The starting design is a helical minibinder of 94 residues, set against thiopurine S-methyltransferase from Verrucomicrobiota. Its first, third and fourth helices meet a short target helix and the loops nearby. All structures and changes in binding described here come from computation, not experiment.

Target sequence: MTDWEDRWQRNDTPWDKGYGAPPLSEFLDEAGVELHQARRVLVPGCGSGHDVRELAGRGIGATGLDLSETAVAKARAVPRVGHEDYLSGNLFEADWRIGREFDAVWEHTCFCAIDPSLRPAYARAMAEILPVGGHLVGLYFLTPWDPGEQEEGPPFAATREEIVELLSPWFELRKDRMPGRAYPGREGREWLAVFGRRNRPNPGVAESDLLA

Starting design: NRDELLERTRERFLELLAEKVEELARRAKNPDEARAFRELYEALREGVITIEELIEAVKAQARGLPPERRKRFVRNLFDEMQGLWDQAREERRQ

In silico complex, binder last:
């Protein structure tokens, strides 16, 4: 299991590119109604807060959540640009979100950073966070490794089909694309998807998965 | 507006939490613990503390439990509190 706090303390953060994800900017420039109209967007795994501030700079209320206290401290040290805030907490626990409501999530590099054995917990957490009618907007890093590379994650690879199936108990894929913009080196490796929180359980899902 | 809806949700959440607080007080190991739960609830209801401050106080009080029991107690309690919030939010929609 990766010790993300230790990496932040050592300033060993190659994923922190120093600015918000170009596909986020692209999404917000071209449409992005699911984020523009949100009262509050959660950014899980926010790191030092670049995507949070990208949202806030456009007038969107945004809350960053990261397990690393060092990452959150770095995010809080940046002058505010709008209506953003940051929390230190574990995505898989309830304490950080009591009394807080979110109608959208911006997911970028959180999914690929967690051990694949925790993917069911991630899906459940997204469903618990987002009410019926909410949106999970994800920029998923599908192919972080070149063909022939020995994958040792994180980041952990995934396919569109795996992510759609994983989320299907609670979410319906509404639209998706391969982004036209990317950080250098990520061209063609990321998938932008908008999922809607279902009004009713997906038929065929085990009852225990719906009662969580 | 959204602020008014959030405040109505908070008010209903506090009503539901009162019932949970009494349950915890009945199961408390001693009268001091029962009183502590009730005092924290009243402080929250009166706006003297925030939900975040309540959470930290509960975690601090739970440090007297064995580690595995403490972890389970805290997780179960906060999952229940979130469930109460969700219930209050759903009732607001109706």
């Amino acid at each position: 299991m990766t010790d993300w706090e230790d990496r932040w303390q050592r300033n060993d953060t190659p994923w922190d590119k120093g600015y918000g994800a170009p596909p986020l900017s692209e999404f917000l420039d071209e449409a992005g109604v699911e984020l523009h109209q949100a009262r509050r967007v959660l950014v899980p795994g926010c790191g030092s807060g670049h995507d949070v501030r990208e949202l806030a700079g456009r007038g969107i209320g945004a809350t960053g959540l990261d397990l690393s206290e060092t990452a959150v401290a770095k995010a809080r040290a940046v002058p505010r640009v709008g209506h953003e805030d940051y929390l230190s907490g574990n995505l898989f626990e309830a304490d950080w979100r009591i009394g807080r409501e979110f109608d959208a999530v911006w997911e970028h590099t959180c999914f690929c950073a967690i051990d694949p054995s925790l993917r069911p917990a991630y899906a459940r957490a997204m469903a618990e966070i987002l009410p019926v009618g909410g949106h999970l907007v994800g920029l998923y890093f599908l192919t972080p490794w070149d063909p022939g590379e020995q994958e040792e994650g994180p980041p952990f690879a995934a396919t569109r089909e795996e992510i759609v199936e994983l989320l299907s108990p609670w979410f319906e894929l509404r639209k998706d694309r391969m982004p036209g913009r990317a950080y250098p080196g990520r061209e063609g490796r990321e998938w932008l998807a908008v999922f809607g929180r279902r009004n009713r359980p997906n038929p065929g899902v085990a009852e225990s998965d719906l009662l969580a | 507006n959204r602020d008014e809806l959030l405040e109505r949700t908070r008010e209903r959440f506090l009503e539901l939490l009162a019932e949970k607080v009494e349950e915890l007080a009945r199961r408390a190991k001693n009268p001091d613990e029962a009183r502590a739960f009730r005092e924290l609830y009243e402080a929250l209801r009166e706006g003297v503390i925030t939900i975040e401050e309540l959470i930290e106080a509960v975690k601090a009080q739970a440090r007297g439990l064995p580690p595995e029991r403490r972890k389970r107690f805290v997780r179960n309690l906060f999952d229940e509190m979130q469930g109460l919030w969700d219930q209050a939010r759903e009732e607001r929609r109706q």

The binder's Ile51, Ile55, Phe78 and Met81 gather around the target's Ile98, while its Gln82 rests on target Arg97 and its Trp85 on Gly99 and Glu101. Salt bridges join binder Lys59 to target Asp95, Arg92 to Glu101, Asp3 to Arg39, and Arg2 to Asp103. Each candidate mutates the binder and is compared with the working design, the best one so far.

Problem: Aspartate 79, in helix 4, only grazes the target's Ala94. What happens on mutating it to arginine?

Solution: The mutation is predicted to improve binding and enters the working design. Arg79 forms a salt bridge with target Glu128, which probably outweighs its closeness to the positive Arg97.

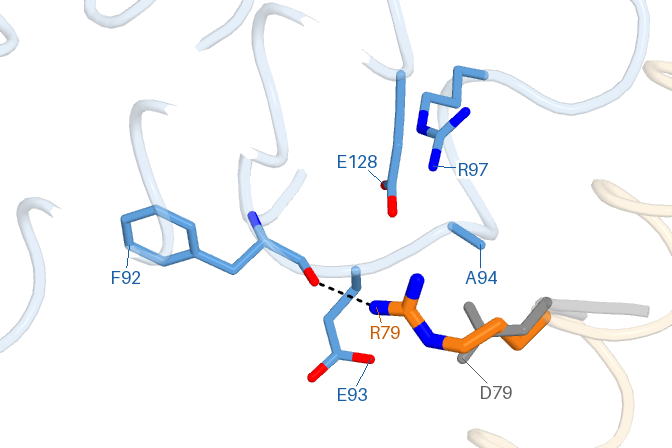
Aspartate 79 to arginine near target Ala94, Arg97 and Glu128, with the old side chain gray, the new one orange and target residues blue. Here and below, any dashes link polar atoms that lie close in one sampled model; only those that persist from model to model count as bonds in the text.

Problem: Tryptophan 85, in helix 4, lies against target Gly99 and hydrogen-bonds to Glu101. How does glutamine fare here?

Solution: This candidate is predicted to bind far worse, with no reliable placement on the target. Glutamine can donate a hydrogen bond, but it likely cannot replace a broad ring lying over the exposed backbone of a glycine.

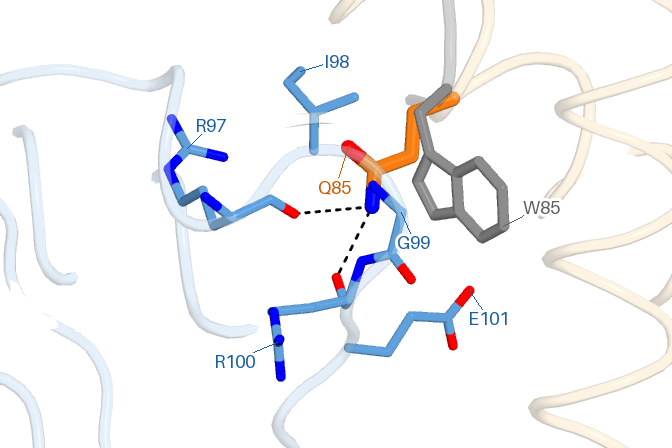
Tryptophan 85 to glutamine beside target Gly99 and Glu101.

Problem: Lysine 59, in helix 3, forms a salt bridge with target Asp95. What follows from mutating it to glutamate?

Solution: The mutation is predicted to be very harmful, and the binder's position becomes uncertain. Presumably an attraction to Asp95 has turned into a repulsion.

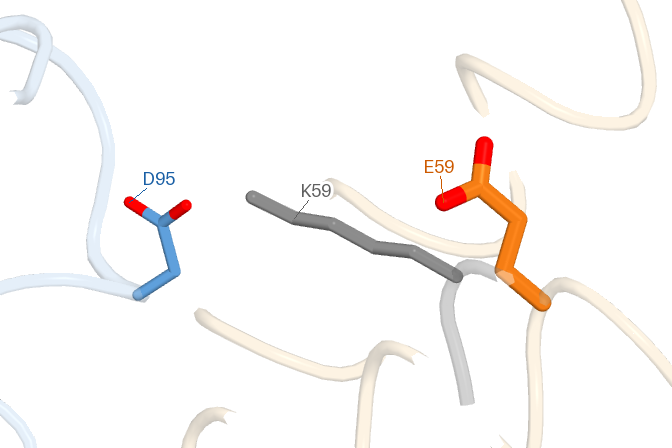
Lysine 59 to glutamate, overlaid on the earlier pose, with target Asp95.

Problem: Arginine 2, in helix 1, presses against the target's like-charged Arg39, and aspartate 86, in helix 4, brushes target Arg97. What do arginine 2 to aspartate and aspartate 86 to glutamine do together?

Solution: The pair is predicted to be helpful, and both are carried forward. Asp2 makes a salt bridge with Arg39, Gln86 lightly touches Arg97 and Glu128, and binder Leu6 loses contact with target Glu101. Replacing repulsion with attraction at Arg39 is a plausible cause, but neither mutation is tested alone.

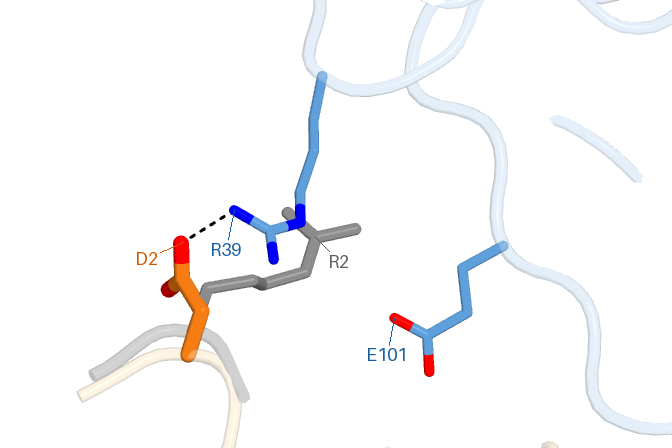
Arginine 2 to aspartate, with target Arg39 and Glu101.

Problem: Glutamine 82, in helix 4, sits against target Arg97 and Ile98 and hydrogen-bonds to the backbone of Ile98. Would arginine suit this spot?

Solution: It is predicted to impair binding. Arg82 does contact Ala94, Arg97 and Ile98, and it hydrogen-bonds to the backbones of Arg97 and Arg100. However, it brings a positive charge close to Arg97, which may cost more than those bonds return.

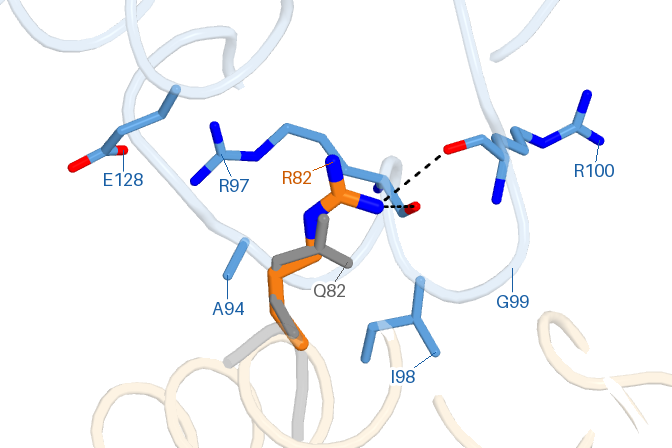
Glutamine 82 to arginine among target Ala94, Arg97, Ile98 and Arg100.

Problem: Phenylalanine 13, in helix 1, has only faint contact with target Ile98. What is the effect of mutating it to tyrosine?

Solution: Binding is predicted to be greatly impaired, and no dependable pose emerges. So light a contact does not explain this, though the added hydroxyl may fit poorly among the nonpolar side chains around Ile98.

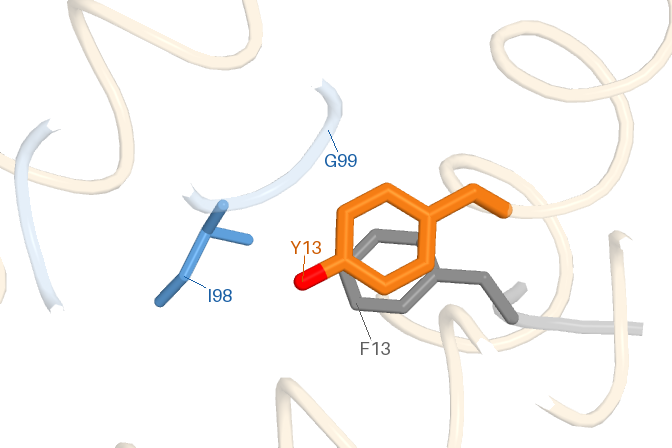
Phenylalanine 13 to tyrosine near target Ile98 and Gly99.

Problem: Isoleucine 51, in helix 3, rests on target Ile98, while arginine 79 just skims Ala94 in the current model. What about isoleucine 51 to proline with arginine 79 to glutamate?

Solution: The candidate is predicted to bind much worse and cannot be placed with confidence. Proline could distort the helix and weaken packing on Ile98, and glutamate could repel target Glu128. Either or both may be responsible.

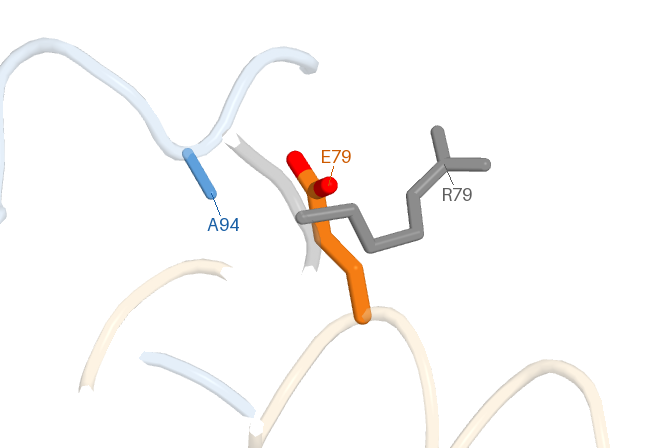
Arginine 79 to glutamate beside target Ala94.

Problem: In helix 4, methionine 81 contacts target Ile98, and arginine 92 forms a salt bridge with Glu101. How do methionine 81 to tyrosine and arginine 92 to valine fare together?

Solution: They are predicted to be very harmful, leaving the arrangement of the complex in doubt. A rigid ring may crowd a space that flexible methionine fits, and valine cannot make the salt bridge. The two effects cannot be separated here.

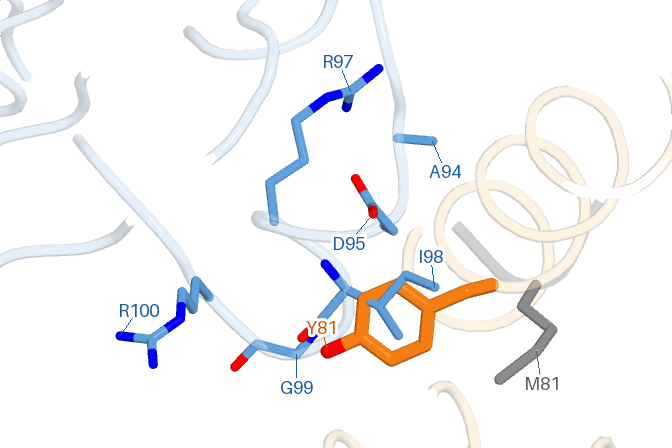
Methionine 81 to tyrosine, overlaid on the earlier pose, near target Arg97, Ile98 and Gly99.

Problem: Threonine 9, in helix 1, is at the edge of contact with target Glu101. Does mutating it to asparagine matter?

Solution: The mutation is predicted to impair binding. Asn9 touches Glu101 just as lightly, while binder Trp85 loses its hydrogen bond to that residue. This hints at a local disturbance, but the contacts leave the cause unclear.

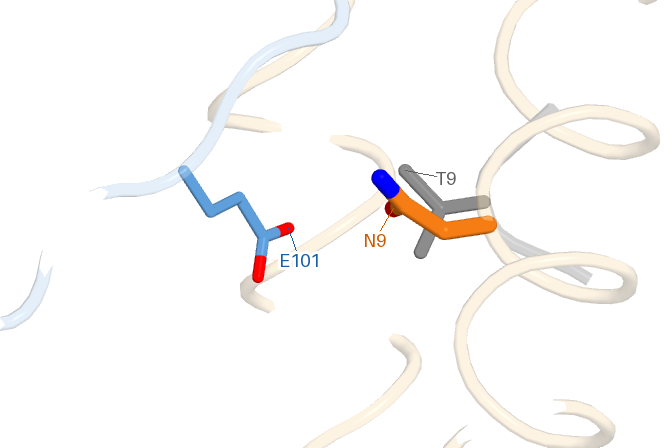
Threonine 9 to asparagine near target Glu101.

Problem: Aspartate 3, in helix 1, no longer makes any lasting contact with the target. What does mutating it to leucine do?

Solution: It is predicted to be harmless, with binding about the same, and the working design keeps aspartate. Leu3 makes no lasting contact either, which likely explains the indifference. Elsewhere, binder Gln86 gains a hydrogen bond to the backbone of target Glu128.

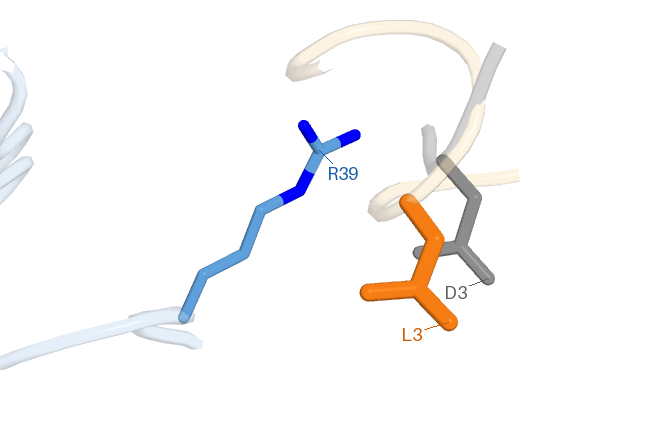
Aspartate 3 to leucine, with target Arg39.

Problem: Glutamine 82 still lies against target Arg97 and Ile98, with its hydrogen bond to the Ile98 backbone. What happens on mutating it to leucine?

Solution: This candidate is predicted to bind better and becomes the working design. Leu82 nestles against Ala94, Arg97 and Ile98. It cannot make the backbone bond, and binder Trp85 loses its bond to Glu101 too, so neither seems essential. Arginine reached the same three residues, suggesting that this spot prefers nonpolar packing without a positive charge.

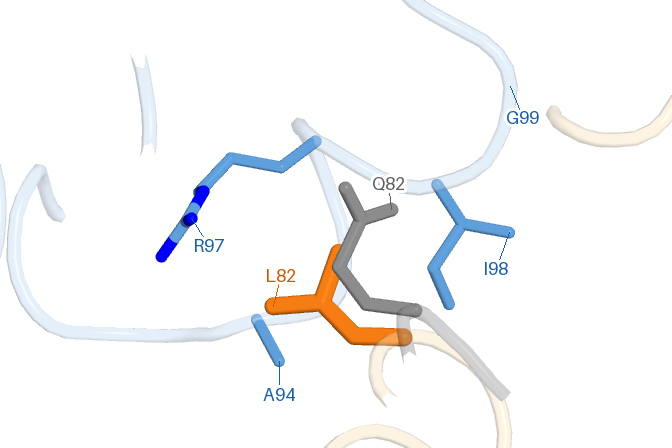
Glutamine 82 to leucine against target Ala94, Arg97 and Ile98.

Problem: In helix 4, arginine 75 forms a salt bridge with target Glu93, and glutamine 86 brushes Glu128 and Asn202. What comes of arginine 75 to leucine plus glutamine 86 to arginine?

Solution: Together they are predicted to be harmful. The binder shifts, with Leu75 meeting target Val205, Glu207 and Leu210, and Arg86 pairing with Glu128. Binder Arg79 moves away from Arg97 and trades its Glu128 bridge for a hydrogen bond to the Val205 backbone. Trp85 regains its bond to Glu101, but Leu82 leaves Ala94. The new contacts apparently fail to repay the lost ones, though neither mutation can be singled out.

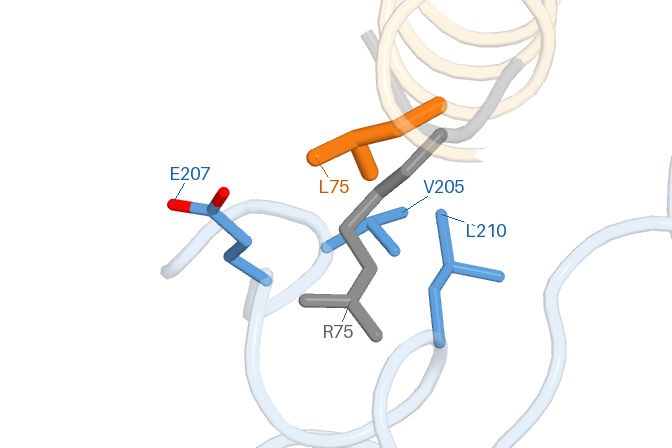
Arginine 75 to leucine, with the old binder overlaid on the new pose, near target Val205, Glu207 and Leu210.

Problem: Arginine 79 now bridges to target Glu128, rests on Val205 and lies near Arg97, while glutamine 86 grazes Glu128 and Asn202. How do arginine 79 to glutamate and glutamine 86 to aspartate fare?

Solution: The pair is predicted to impair binding severely, and no trustworthy pose results. Removing the salt bridge and placing two acids near Glu128 is a likely reason. Yet the starting design has acids at both positions and still docks, so charge may not be the whole story.

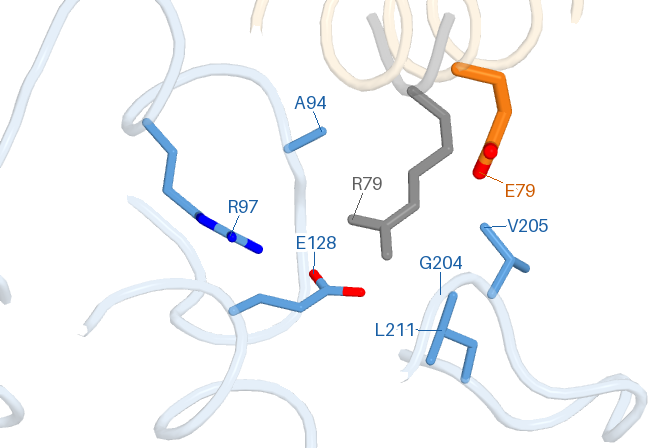
Arginine 79 to glutamate, overlaid on the earlier pose, with target Arg97, Glu128 and Val205.

Problem: Glutamate 52, in helix 3, forms a salt bridge with target Arg100. What if it is mutated to tyrosine?

Solution: The candidate is predicted to bind far worse. Tyr52 finds no consistent contact with the target, so the loss probably reflects a charge pair given up with nothing in return.

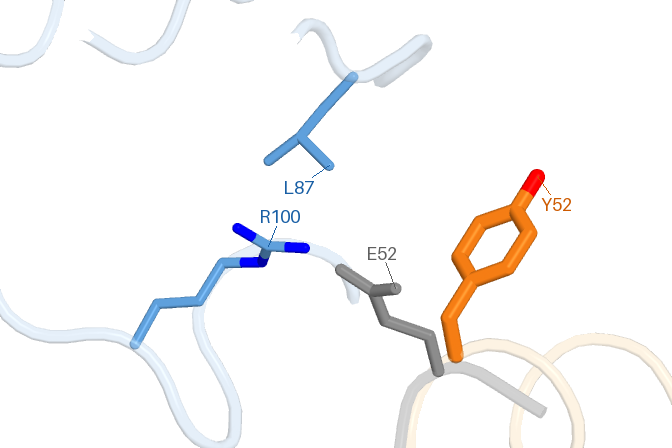
Glutamate 52 to tyrosine, with target Leu87 and Arg100.

Problem: Isoleucine 55, in helix 3, lies against target Asp95 and Ile98. How does lysine do in its place?

Solution: The mutation is predicted to be very harmful. Lys55 touches Asp95 without forming a salt bridge and loses contact with Ile98. A nearby opposite charge seems a poor substitute for hydrophobic packing.

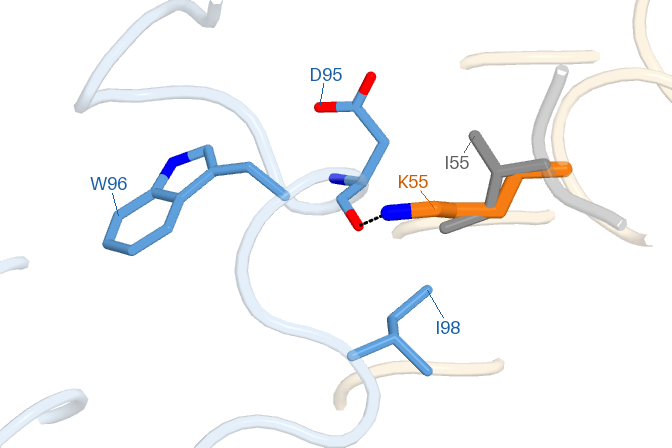
Isoleucine 55 to lysine near target Asp95, Trp96 and Ile98.

The best design overall carries arginine 2 to aspartate, aspartate 79 to arginine, glutamine 82 to leucine and aspartate 86 to glutamine. It is predicted to bind far better than the starting design, and its interface is modelled with confidence.

Final design: NDDELLERTRERFLELLAEKVEELARRAKNPDEARAFRELYEALREGVITIEELIEAVKAQARGLPPERRKRFVRNLFREMLGLWQQAREERRQ

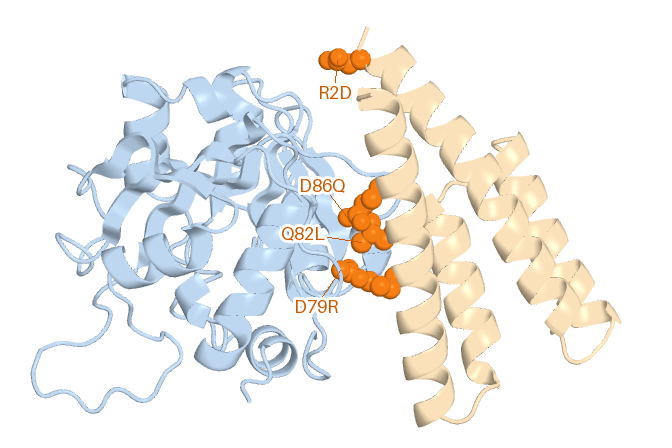
The whole final complex, with the target pale blue, the binder pale orange and the side chains that differ from the start as orange spheres.

The predictions favor a binder that surrounds the target's Ile98 with nonpolar side chains, here Phe13, Ile51, Ile55, Phe78, Met81 and Leu82, and lays a broad ring, Trp85, over target Gly99. Around this center they favor complementary charges. Binder Asp2 and Glu52 face target Arg39 and Arg100, while binder Lys59, Arg75, Arg79 and Arg92 face target Asp95, Glu93, Glu128 and Glu101, respectively. Single mutations support the pairs at 52, 59 and 79, whereas positions 2, 51, 75, 81, 86 and 92 change only alongside others, and Phe78 is untested.

The predictions argue against a hydroxyl on the ring at 13, a positive charge at 55 or 82, glutamine at 85, asparagine at 9, and giving up the charges at 52 and 59. Near Ile98, they favor close nonpolar packing over additional hydrogen bonds.